The starting design is a 93-residue minibinder that lays two helices against probable soluble cytochrome b562 2 from Yersinia pestis.

Target sequence: ASVADDMETIAEHYGKVLKADSTAVIKQDLQAMRVAAVDAQKGIPTKLKSKVEDSPEMKDFRHGMDVLIGEIDGALALADQGKLDEAKQAAQDFKDTRNTYHKKYR

Starting binder: SEREIRFYFRLIRRAERALERLPPSSDAARFDRAYNRLVDRVDDLLDLALFRDAGNPERAAPETRGLSEAEMEARFREAEREVERIEAAVRRQ

Here is the predicted structure of the unmutated complex.
């Protein structure tokens, strides 16, 4: 999928994470977000298609996806411990990270 | 509501698709700024829609938390008009 498609997929599942009423549901949506973030990291955002693969901008984009994946993994760990409300609270940072890098590198 | 959340994403993707059509000679920075202003405007509305939908409206940003449903709808319609202006401006490039 394109980076733009992956970013939309991340945001759609994010809405479901915020609404989740069980650890099983939140984990399913967090896992879907993680898959899309990993896929996005392998891609080239539209704004960076003229850059070489090792450009500072591509490195920063891939770093931003690492940050997002790490945030998702933190929430998954909380859900694995049965800490539904804490997982939902940890997820608040996903929006800011996704939006920052999407605006920067869409 | 999920309807509002989907409407938000449709607006964002419309604006993105419009910007993808910009010819190389265009003033991309102008359109990037317009896109960023649009996103900033509607992000707080999405935040409110998400938290109301989740049953936690008190978690939404203070500056939007008190908006009525009618006020939210008006803000989304204004954002839609802004997307239309962006689309039209890109077509003139």
């Amino acid at each position: 999928a394109s980076v733009a498609d992956d970013m939309e997929t991340i945001a759609e599942h994010y809405g479901k994470v915020l609404k989740a009423d069980s650890t099983a549901v939140i984990k399913q949506d967090l896992q879907a977000m993680r898959v899309a973030a990993v896929d996005a990291q392998k891609g080239i955002p539209t704004k960076l298609k003229s850059k070489v693969e090792d450009s500072p901008e591509m490195k920063d984009f891939r770093h931003g996806m690492d940050v997002l994946i790490g945030e998702i993994d933190g929430a998954l760990a909380l859900a694995d411990q049965g800490k539904l409300d804490e997982a939902k609270q940890a997820a608040q940072d996903f929006k800011d990270t996704r939006n920052t890098y999407h605006k920067k590198y869409r | 509501s999920e309807r509002e959340i989907r409407f938000y994403f449709r607006l964002i993707r419309r604006a993105e698709r419009a910007l993808e059509r910009l010819p190389p000679s265009s003033d991309a920075a102008r359109f990037d700024r317009a896109y960023n202003r649009l996103v900033d405007r509607v992000d707080d509305l999405l935040d409110l829609a998400l938290f109301r939908d989740a049953g936690n409206p008190e978690r939404a940003a203070p500056e939007t938390r008190g908006l009525s449903e009618a006020e939210m709808e008006a803000r989304f319609r204004e954002a839609e008009r802004e997307v239309e202006r962006i689309e039209a401006a890109v077509r003139r490039q």

On the binder's first helix, Phe9 rests against target Ala11 and Glu12, while Arg13 pairs with target Asp5 and Glu8. The second helix presents acidic side chains to target Lys19, Lys47, Lys95, Lys103 and Arg106, and its Leu50 and Phe51 cover target Leu18. From a loop, binder Arg59 reaches target Gln92. All structures here are computed, so every effect on binding is a prediction rather than a measurement.

## Design 1: Position 32

What happens with Asp32 to Glu, in the binder's second helix?

Prediction: The replacement probably hurts. Asp32 forms salt bridges with target Lys47 and Arg106, whereas Glu finds no lasting partner and the binder shifts. The charge is unchanged, so geometry may be the problem. The starting design remains the current lead.

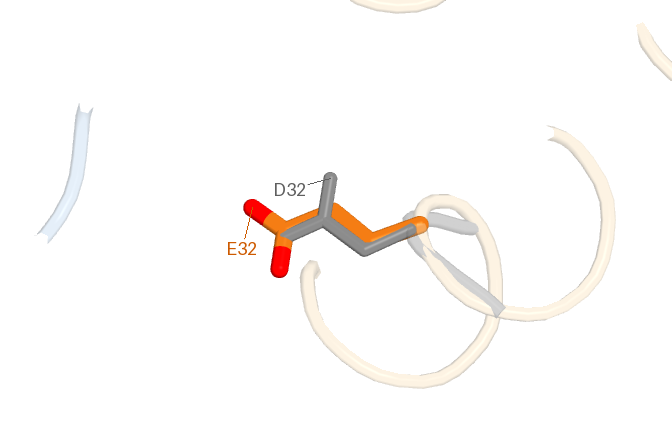
Asp32 to Glu, with the old binder laid onto the new pose, the old side chain gray and the new orange; target residues, blue in other close-ups, are too distant to appear. Each close-up shows one of several predicted models, with close polar atoms joined by dashes; the text goes by what most predictions agree on, which may be fewer bonds.

## Design 2: Position 47

How does Asp47 to Gln fare, further along the same helix?

Prediction: It underperforms in silico and is dropped. A salt bridge to target Lys95 gives way to packing against target Asn99. A neutral amide likely suits this basic patch less well than a carboxylate.

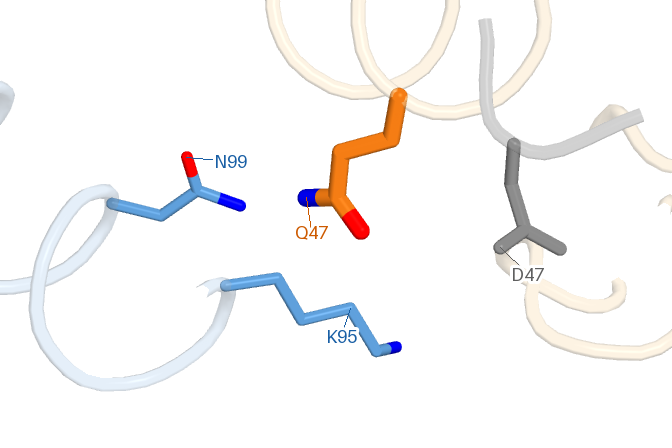
Asp47 to Gln, beside target Lys95 and Asn99.

## Design 3: Position 16

What does Glu16 to Thr do in the binder's first helix?

Prediction: It is predicted to be harmless, but brings no gain and is not kept. Thr gives up a hydrogen bond to target His102 and touches target Thr46. New contacts elsewhere, including binder Ile12 against target His102, may offset the loss.

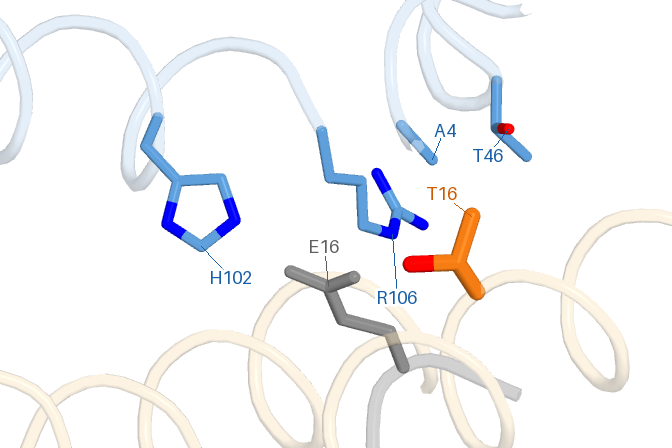
Glu16 to Thr, with target Ala4, Thr46, His102 and Arg106.

## Design 4: Position 53

What follows from Asp53 to Glu, late in the binder's second helix?

Prediction: This replacement is expected to help, and joins the current lead. Both acids lie against target Lys19 and form a salt bridge with it, so the local contacts do not explain the gain. The longer side chain may let the binder settle differently: its Ile5 now meets target Ala11, and its Phe9 reaches target Met7.

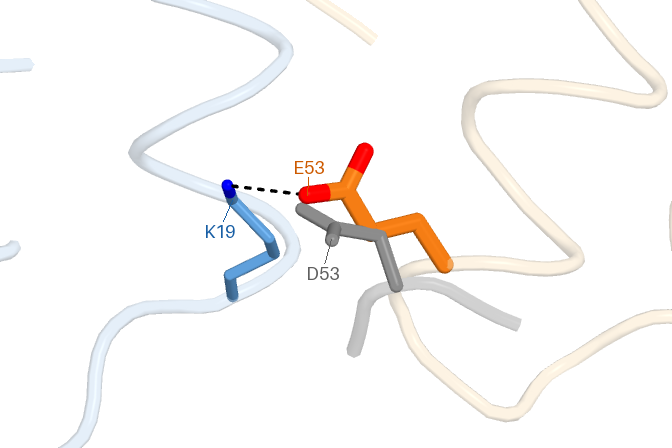
Asp53 to Glu, beside target Lys19.

## Design 5: Positions 9, 16, 43 and 46

What if Phe9 to Ala and Glu16 to Phe in the first helix accompany Asp43 to Leu and Leu46 to Glu in the second?

Prediction: The combination is predicted to be very harmful and is discarded. The binder can no longer be placed reliably. In the current lead, Phe9 covers target Met7, Glu8 and Ala11, Glu16 touches target Arg106, and Asp43 pairs with target Arg98; Leu46 has no regular partner. Losing the ring and the salt bridge could both matter, but no replacement can be blamed alone.

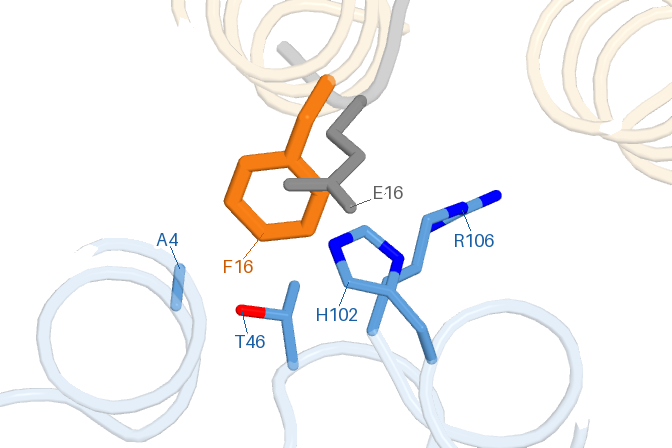
Glu16 to Phe, with target Ala4, Thr46, His102 and Arg106.

## Design 6: Position 9

How does the binder respond to Phe9 to Arg?

Prediction: It slightly outperforms the current lead in silico, so Arg9 is carried forward. Arg loses the ring's contact with target Met7, but lies along target Ala11 and Glu12 and donates a hydrogen bond to that alanine's backbone. Binder Glu2 also pairs with target Lys19. These polar gains may just outweigh the lost packing.

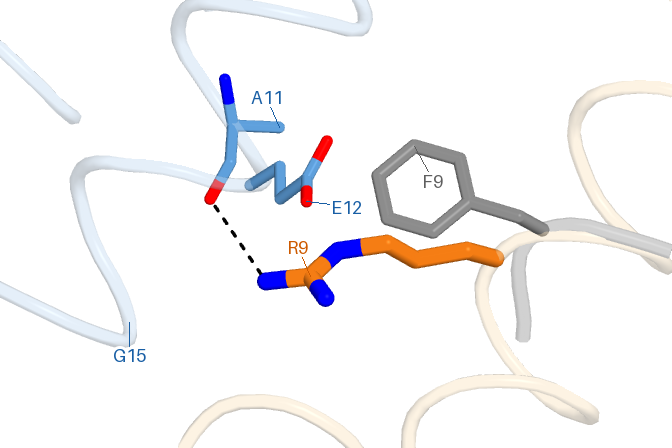
Phe9 to Arg, with the old binder overlaid on the new pose, near target Ala11, Glu12 and Gly15.

## Design 7: Positions 9, 39, 43 and 50

What comes of Arg9 to Phe together with Val39 to Leu, Asp43 to Glu and Leu50 to Met in the second helix?

Prediction: The set is predicted to be helpful and becomes the current lead. In a shifted pose, Phe9 trades the backbone hydrogen bond for packing against target Met7, Glu8, Ala11 and His102. Where Asp43 only grazes target Asn99, Glu rests against it and forms salt bridges with target Lys103 and Arg106. Position 39 moves from target Lys103 to Arg106, and Met50 spans target Gly15 as well as Tyr14. Longer reach may help, though this design cannot apportion the credit.

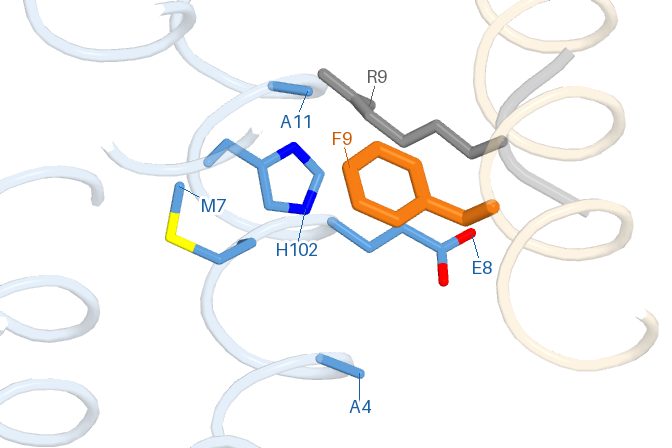
Arg9 to Phe, with the old binder overlaid on the new pose, among target Ala4, Met7, Glu8, Ala11 and His102.

## Design 8: Position 50

What is the effect of the lone reversal Met50 to Leu?

Prediction: Little change is expected, and Met50 stays. Met sits against target Tyr14 and Gly15, while Leu only brushes that area. The closer contact therefore seems unnecessary for the preceding gain.

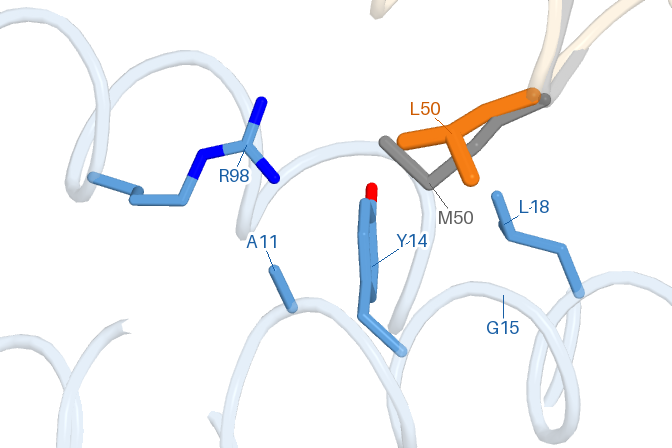
Met50 to Leu, with target Ala11, Tyr14, Gly15, Leu18 and Arg98.

## Design 9: Positions 9, 31, 43 and 50

How do Phe9 to Arg, Phe31 to Leu, Glu43 to Asp and Met50 to Gln fare together?

Prediction: They are expected to hurt greatly, and none is kept. The binder shifts, with Arg9 pairing with target Glu8 but leaving target Met7 and His102. Asp43 hydrogen-bonds to target Asn99 without Glu's salt bridges, and Gln50 retains only target Tyr14. Position 31, in the second helix, makes no consistent contact either way. The losses at 9 and 43 are plausible causes, though not separated here.

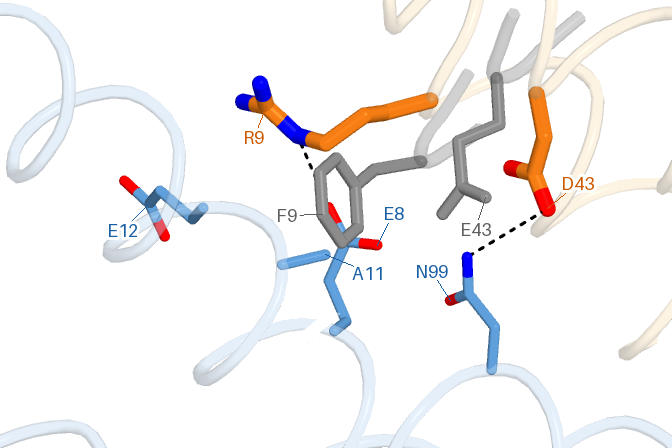
Phe9 to Arg and Glu43 to Asp, with the old binder overlaid on the new pose, near target Glu8, Ala11, Glu12 and Asn99.

## Design 10: Position 9

What does Phe9 to Arg do by itself in the current lead?

Prediction: It underperforms by a wide margin in silico, so Phe9 stays. Arg again bonds to the backbone of target Ala11, but the ring's packing disappears, the pose changes, and binder Tyr8 loses target His102 and Arg106. The same replacement is slightly favorable in design 6, which suggests that the ring matters more once the altered second helix brings it against target His102.

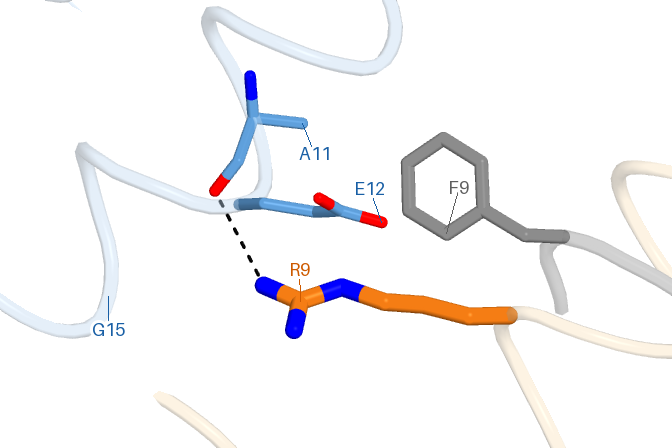
Phe9 to Arg, with the old binder overlaid on the new pose, beside target Ala11, Glu12 and Gly15.

## Design 11: Position 13

What happens with Arg13 to Met, in the binder's first helix?

Prediction: This is predicted to be severely harmful and is not adopted. Arg13 forms salt bridges with target Asp5 and Glu8; with Met, no dependable binding arrangement emerges. Met is long but uncharged, so this acidic patch probably needs a positive partner.

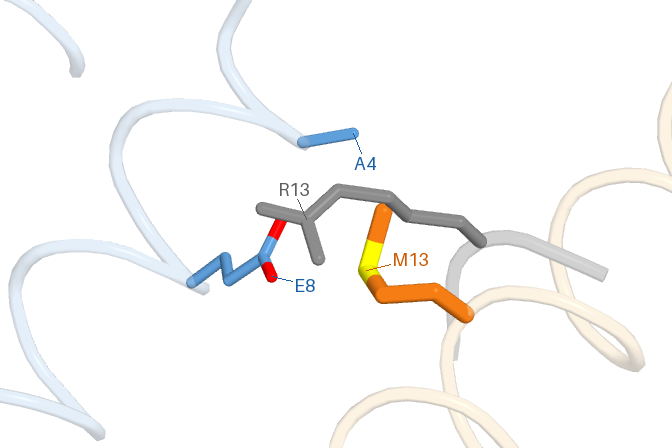
Arg13 to Met, with the old binder overlaid on the new pose, near target Ala4 and Glu8.

## Design 12: Position 32

How does Asp32 to Gln compare with the current lead?

Prediction: The two perform about equally in silico, and Asp32 remains. Its salt bridge to target Lys47 fades to a glancing contact, so that pairing appears dispensable. Unlike in design 1, Asp32 here has no bridge to target Arg106 to lose, which may explain the tolerance.

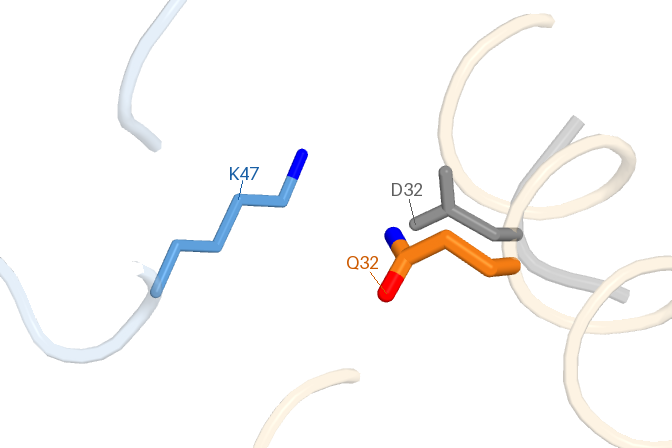
Asp32 to Gln, beside target Lys47.

## Design 13: Positions 4, 5, 7 and 29

What results from Glu4 to Arg, Ile5 to Thr and Phe7 to Ala in the first helix, plus Ala29 to Glu in the second?

Prediction: The group is expected to hurt badly and is set aside. Only position 5 consistently touches the target, and Thr keeps Ile's partners, target Ala11 and Glu12. These direct contacts do not explain the drop. Binder Tyr8 loses target His102 and Arg106, hinting at an indirect effect on how the helices sit.

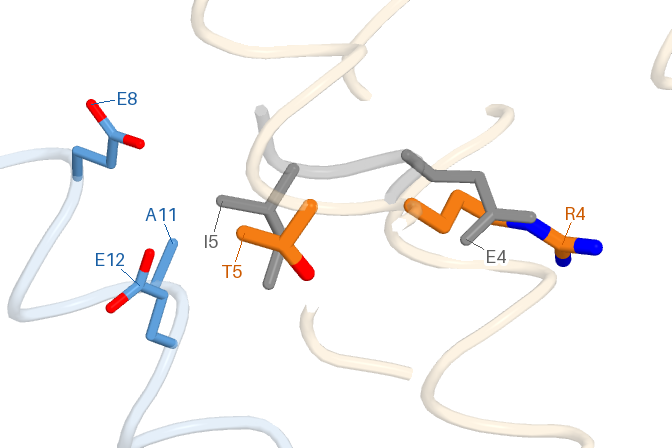
Ile5 to Thr and Glu4 to Arg, with target Glu8, Ala11 and Glu12.

## Design 14: Position 59

What does Arg59 to Ser do in the binder's loop?

Prediction: It underperforms heavily in silico, and Arg59 is retained. Arg hydrogen-bonds to the side chain and backbone of target Gln92, pairs with target Asp93, and bonds through its own backbone to target Lys95. With Ser, the binder's placement becomes uncertain. A short, neutral side chain probably cannot sustain this network.

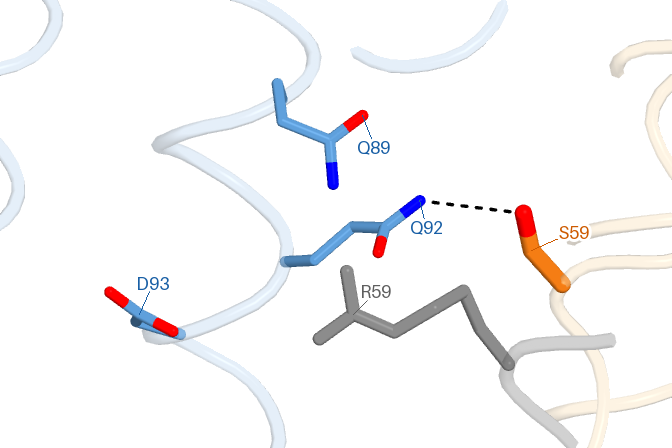
Arg59 to Ser, with target Gln89, Gln92 and Asp93.

## Design 15: Positions 9, 43, 51 and 59

What if the binder combines Phe9 to Arg, Glu43 to Asp, Phe51 to Arg and Arg59 to Ala?

Prediction: Together they are predicted to be highly harmful, and the current lead stands. The pose shifts: Arg9 touches only target Glu12, Asp43 lacks Glu's salt bridges, and Ala59 loses hold of the target. Arg51 keeps Phe's contact with target Leu18 and hydrogen-bonds to target Tyr14 and Gln92, apparently without compensating. Phe9 to Arg is very costly even alone, so the others' shares are unclear.

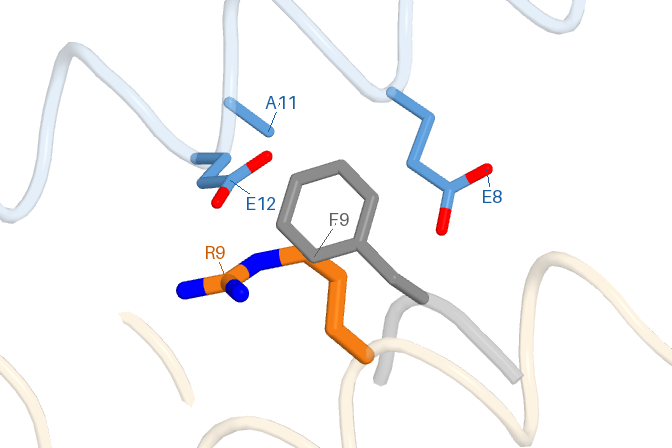
Phe9 to Arg, with the old binder overlaid on the new pose, near target Glu8, Ala11 and Glu12.

## What the predictions favor

Design 7 is the best overall and far outperforms the start in silico, with a confidently modeled interface. It carries Val39 to Leu, Asp43 to Glu, Leu50 to Met and Asp53 to Glu.

Final binder: SEREIRFYFRLIRRAERALERLPPSSDAARFDRAYNRLLDRVEDLLDLAMFREAGNPERAAPETRGLSEAEMEARFREAEREVERIEAAVRRQ

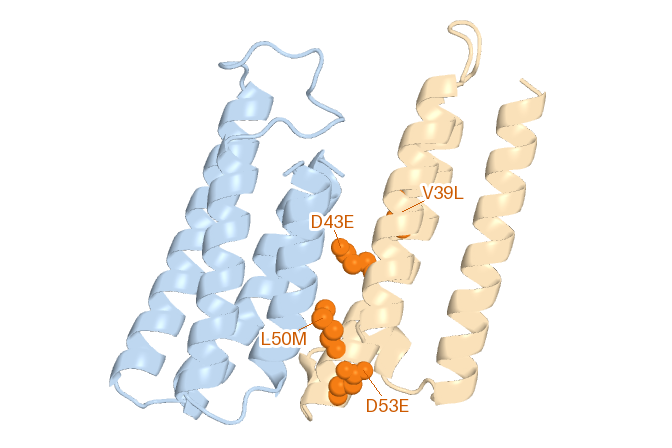
The final complex, with the target pale blue, the binder pale orange and side chains that differ from the start as orange spheres.

The predictions favor a binder anchored by arginines: Arg13 facing target Asp5 and Glu8, and Arg59 facing target Gln92 and Asp93. In the final pose they also favor aromatic Phe9 against target Met7, Ala11 and His102. Along the second helix they prefer acids opposite the target's basic residues, with Asp47 near target Lys95 and Arg98, and Glu rather than Asp at 53 for target Lys19. Glu43 and Leu39 appear to suit the area around target Arg106, though neither is tested alone.

There is some latitude, since Thr16, Gln32 and Leu50 are each tolerated where tried. The predictions argue against removing the charge at 13, 47 or 59, and against assuming that a replacement that suits one pose, such as Arg9, will suit another.